# Mutational analysis of a minibinder against an RtcB family protein

The target was an RtcB family protein from Frankia sp. CN4.

Target sequence: MNDPDRLDAIAARMVTAQRANRGARHLANAAVELGEPVETASVAIILDEYRQAYREVHRVLTSGDPEDILYLVARMDPVVTGGTGGTGGTGV

Starting binder sequence: SELERIERMFEEVVRAALRAARGMSPEARRRVRRGLRRMREDLRFFARLSPENAERLVRLLEEAAQ

The predicted pose of the binder on its target:
Amino acid sequence: MNDPDRLDAIAARMVTAQRANRGARHLANAAVELGEPVETASVAIILDEYRQAYREVHRVLTSGDPEDILYLVARMDPVVTGGTGGTGGTGV
Amino acid sequence: SELERIERMFEEVVRAALRAARGMSPEARRRVRRGLRRMREDLRFFARLSPENAERLVRLLEEAAQ
């Protein structure tokens, strides 16, 4: 089992990378509407950050430790309603 | 294709996580599934940007699986 401080750091890095990913999606959509190339230096940087964050998340998800998995996923969960999941969980 | 390979490899991660989560409450399992689905969407987005990005993701997933 990983300690909570390590899991928090892993989750924070992934949340940051996921937020940047959402921004990159908006920029890519705008580029398509303008008829411009989608790939930019910014997208490459965001992908690299996501790949680095993913390494640690991958190891936790495949660890076989249910407490670590749940802790990590809960720390990354964007659900605003505070723990009930409500309407099925894909509401981003 | 590289996208199909990425999805297959991530599906193995999904299965491992859900196997570990079998004893959790239905709500906890839904949270795990939601997080995994979100990550799958992230990987699909990056893989579709270019063949180079898809190849880099394949290598990353292979390294992480070892």

Nothing was measured in a laboratory: every structure and outcome was a computational prediction.

1. The first mutation, V58L, enlarged a residue of binder helix 3 that had no consistent contact with the target. Predicted binding worsened, and the starting design remained the baseline. The leucine also stayed clear of the target, and although binder F45 gained contact with target N21, the contacts did not explain the decline.

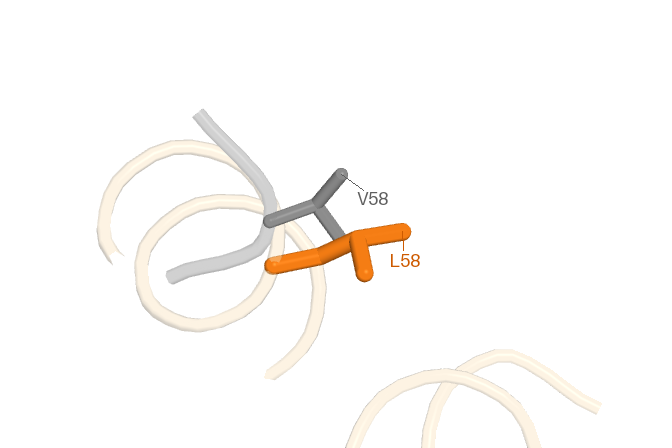
V58L, with no target residue near enough to draw; close-ups show the old side chain in gray, the new in orange and target residues in blue. Each close-up shows one of several predicted models, with close polar atoms joined by dashes; the discussion ignores those that don't recur across predictions.

2. D42N replaced a helix 2 aspartate that hydrogen-bonded to target Q18 and Y50 and formed a salt bridge with target R25. By the model's reckoning, the mutant bound far more weakly than the baseline. It could not be placed reliably on the target, perhaps because an amide suited the local hydrogen-bonding geometry poorly.

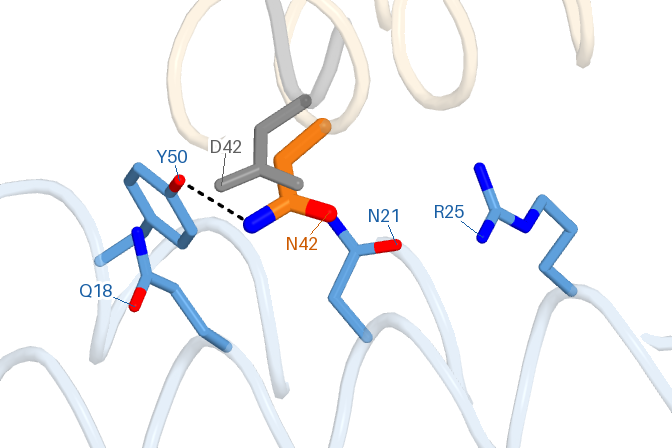
D42N with target Q18, N21, R25 and Y50.

3. M39A shortened a helix 2 methionine that lay against target Y54, V57 and L61. Computed binding fell far below that of the baseline. No dependable complex emerged, suggesting that this hydrophobic patch needed a longer side chain to cover it.

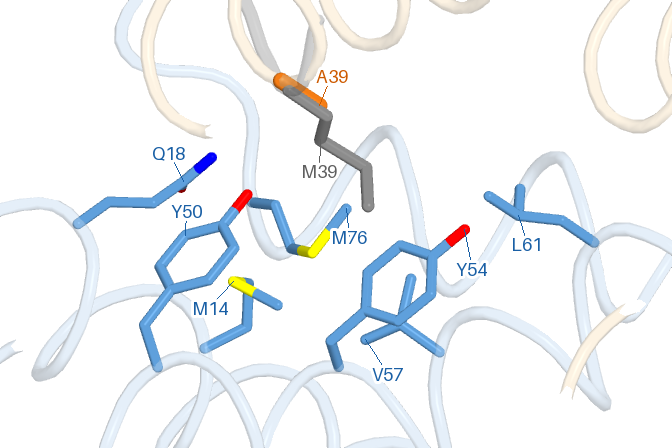
M39A laid onto the earlier design's pose, with target residues including M14, Y54, V57 and L61.

4. R37A and L49G were introduced together in helix 2, where R37 had no regular partner and L49 touched target V43. The double mutant was predicted to be the stronger binder and became the baseline. G49 only grazed target R25, but binder A17, V32 and M39 gained contacts with target I69, L70 and M14, respectively. Binder M39 lost target V57 and L61, and binder A16 lost target T62. The interface may have settled more favorably, although neither mutation could be credited alone.

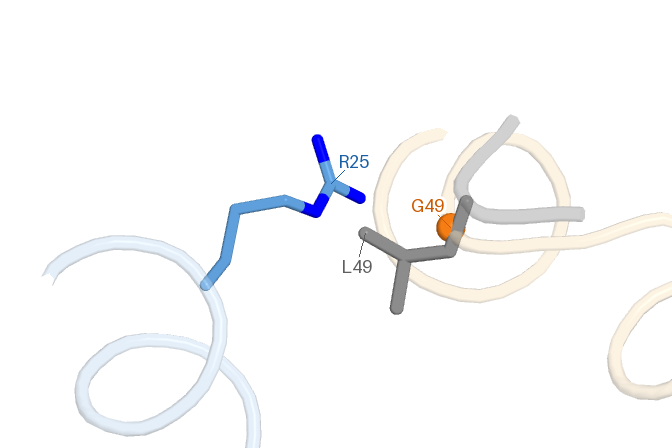
L49G beside target R25, with the old binder laid onto the new pose.

5. A21E put an acidic side chain on helix 1, where alanine had just brushed target P66. The binder's modelled hold on the target was much weaker. With no reliable placement to inspect, one possible reason was that this margin could not accommodate the added bulk or charge.

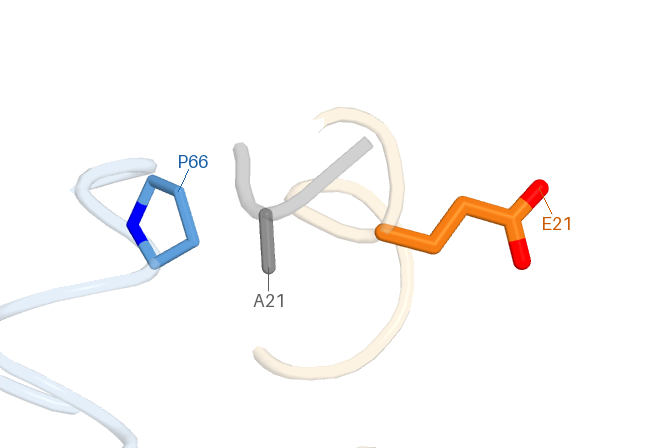
A21E beside target P66.

6. V13S altered a helix 1 valine that rested on target L61 and T62. In the prediction, it appeared to compromise binding severely. The bound arrangement became uncertain, plausibly because a small polar serine could not replace the valine's nonpolar packing.

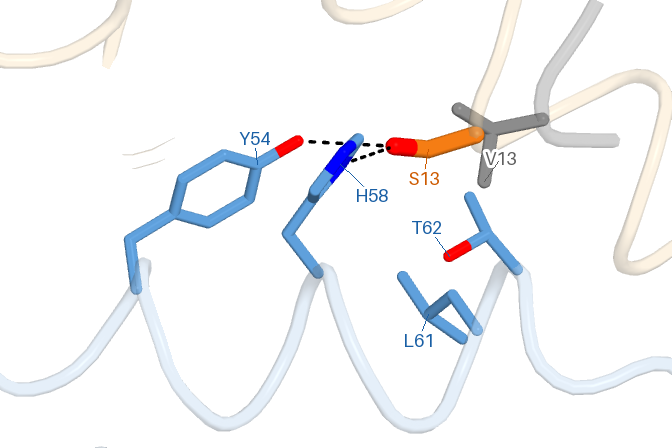
V13S with target Y54, H58, L61 and T62.

7. V13F enlarged the same valine, while F45K replaced a helix 2 phenylalanine that lay along target R22 and R25, with a backbone hydrogen bond to the latter. Predicted binding worsened sharply, and no trustworthy complex was obtained. Crowding at binder position 13 or repulsion between the lysine and the target arginines could each have contributed.

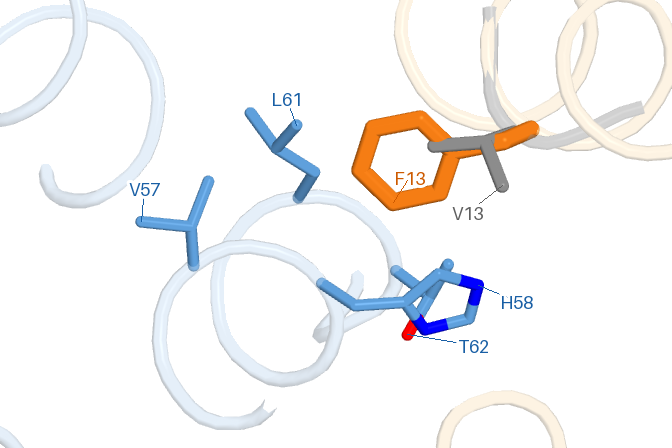
V13F laid onto the earlier design's pose, with target V57, H58, L61 and T62.

8. V13F, at the contact with target L61 and T62, was next paired with E52S, at a helix 3 position lacking a consistent partner. The model rated this mutant far weaker than the baseline and left its placement unresolved. The shared phenylalanine was the likeliest cause in both double mutants, though it was never tested alone.

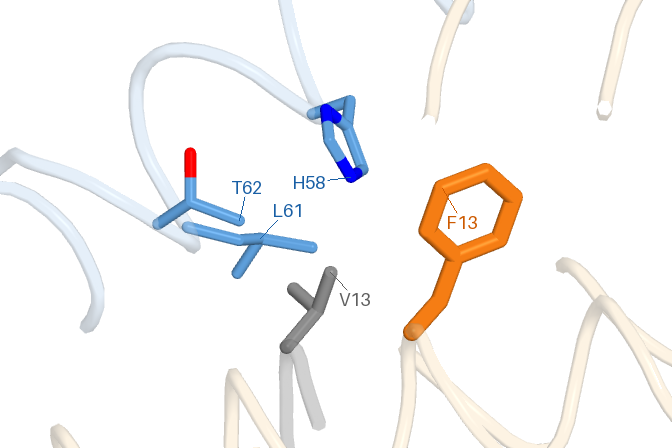
V13F with target H58, L61 and T62.

9. F10A removed a helix 1 aromatic ring that leaned against target Y54. Expected binding was far poorer than the baseline's. The mutant had no well-defined position on the target, suggesting that packing between the two rings helped anchor helix 1.

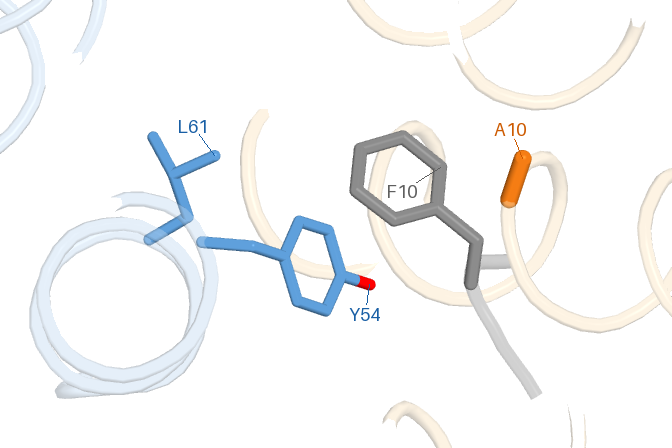
F10A with target Y54 and L61.

10. V13M substituted a longer, flexible side chain for the valine beside target L61 and T62. Built from the baseline, this mutant was predicted to be the weaker of the two. The methionine reached target Y54, H58 and L61, but despite some gains elsewhere, binder F10 lost target Y54 and binder V32 lost target I69 and L70. The extra length probably disturbed neighboring packing, consistent with a site suited to a compact hydrophobic residue.

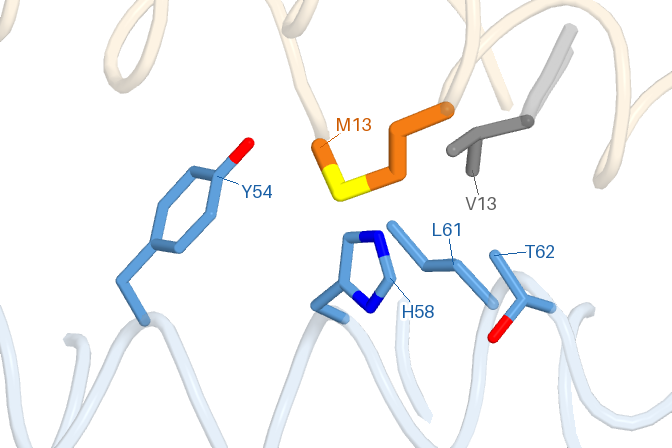
V13M with target Y54, H58, L61 and T62.

11. A20L enlarged a helix 1 alanine that sat against G64 in a target loop. The computed hold on the target was much weaker. The leucine met target T62, S63 and I69, the binder shifted, and its A17, M39 and F45 lost target I69, M14 and R22, respectively. A close approach to the loop apparently required a small side chain.

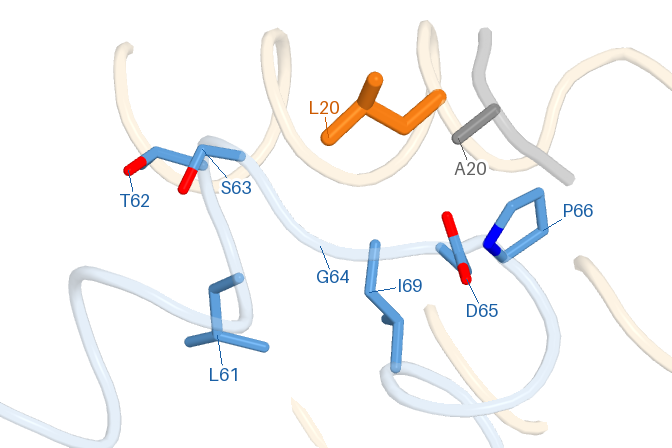
A20L with target residues including T62, S63, G64 and I69.

12. F46G deleted a helix 2 side chain that contacted target N21, L47 and Y50. The mutation appeared to reduce predicted binding greatly. No credible complex was found; glycine presumably left a hydrophobic gap and may also have loosened the helix.

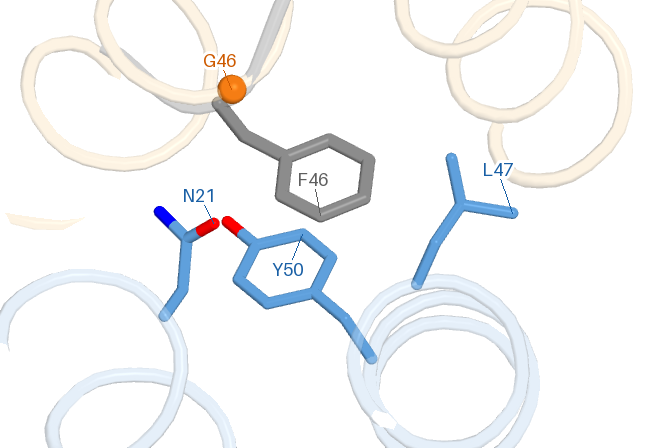
F46G laid onto the earlier design's pose, with target N21, L47 and Y50.

13. F45M and F46I replaced adjacent phenylalanines, the first facing target R22 and R25 and the second target N21, L47 and Y50. Predicted binding held about level, and the baseline was retained. I46 kept the same partners, whereas M45 only skimmed target R25, and other contacts were both gained and lost. Neither aromatic ring therefore seemed essential when sizeable hydrophobic residues took their places.

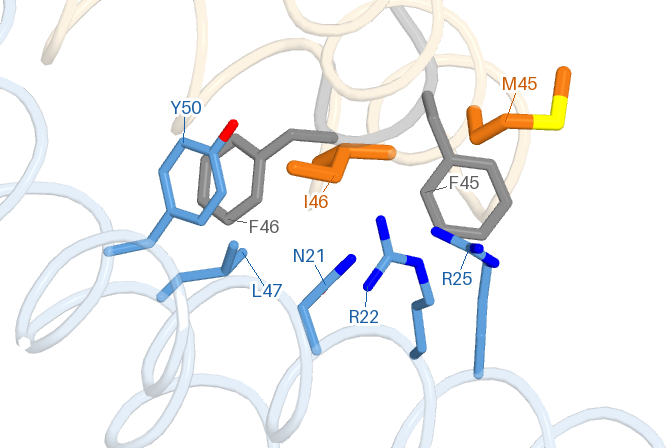
F45M and F46I with target N21, R22, R25, L47 and Y50.

14. R56Q neutralized a helix 3 arginine that touched target L47 and R51, close to the latter's positive charge. By the model's estimate, the mutant bound more strongly than the baseline, and it was carried forward. Glutamine preserved both contacts and added a hydrogen bond to target R51, probably turning a repulsive pairing into a favorable one.

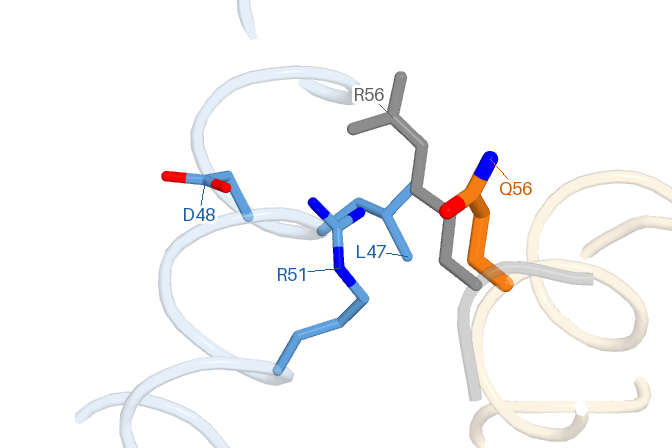
R56Q with target L47, D48 and R51.

15. D42S shortened the helix 2 aspartate, which in this baseline hydrogen-bonded to target Q18 and Y50 and formed a salt bridge with target R22. Computed binding was better, and the mutant became the new baseline. Serine gave up the salt bridge but kept both hydrogen bonds, adding a backbone hydrogen bond with target Y50 and contact with target V92. Binder L43 also gained a backbone hydrogen bond with target Y50. Set against D42N, this suggested that close polar fit mattered more than negative charge.

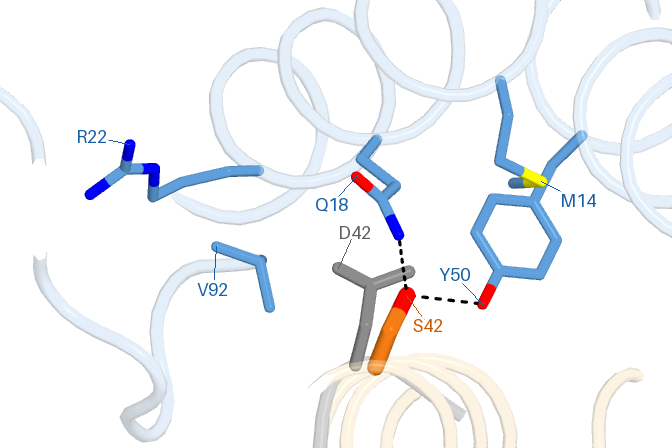
D42S with target M14, Q18, R22, Y50 and V92.

16. G35I and R38L placed hydrophobic side chains on helix 2, where G35 had lightly touched target V73 and R38 had grazed target D77, P78 and V92. The double mutant was predicted to be a weaker binder than the baseline. I35 nestled against target V73, M76 and D77, and L38 against target P78. Amid other rearrangements, however, binder A17 and V32 lost target I69 and binder R31 lost target L70, so the new packing may have come at the expense of the old.

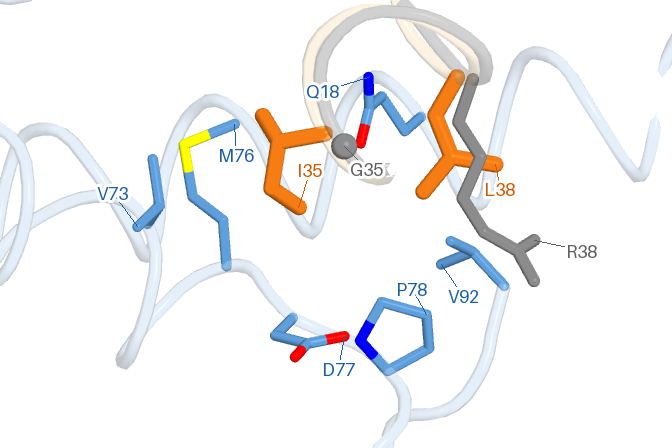
G35I and R38L with target residues including V73, M76, D77 and P78, the old binder laid onto the new pose.

17. F10H exchanged the helix 1 phenylalanine against target Y54 for a smaller, more polar ring. The modelled hold on the target was weaker. Histidine made only marginal contact with that tyrosine, and binder L43 and Q56 lost their hydrogen bonds with target Y50 and R51. As with F10A, the site seemed to prefer a large nonpolar surface.

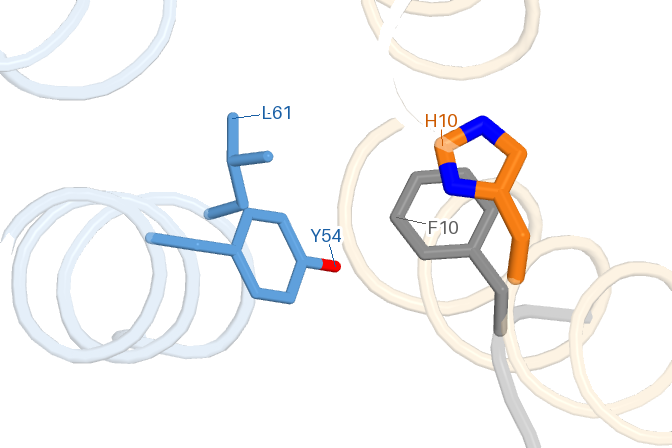
F10H with target Y54 and L61.

The best design overall was mutant 15, which carried R37A, D42S, L49G and R56Q. It was predicted to bind far better than the starting design, through a confidently modelled interface.

Final binder sequence: SELERIERMFEEVVRAALRAARGMSPEARRRVRRGLARMRESLRFFARGSPENAEQLVRLLEEAAQ

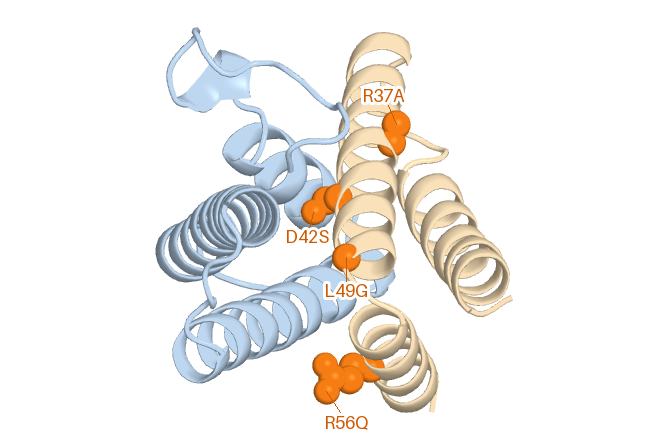
The whole final complex, with the target in pale blue, the binder in pale orange and the side chains that differ from the start as orange spheres.

Taken together, the predictions favored hydrophobic residues of well-matched size along the target helix bearing L47, Y50, Y54 and L61. On the binder, this meant a large nonpolar ring at position 10, a compact valine at 13, a long methionine at 39 and a bulky hydrophobic residue, not necessarily aromatic, at 46. Near target G64 and P66, alanines were preferred at binder positions 20 and 21. The polar sites favored neutral hydrogen-bonding partners: serine at 42 for target Q18 and Y50, and glutamine at 56 for target R51. The predictions disfavored truncating the hydrophobic anchors, enlarging positions 13 or 20, introducing glutamate at 21 or asparagine at 42, and keeping arginine opposite target R51. Added hydrophobic packing, as at 35 and 38 together, brought no predicted benefit where established contacts were lost.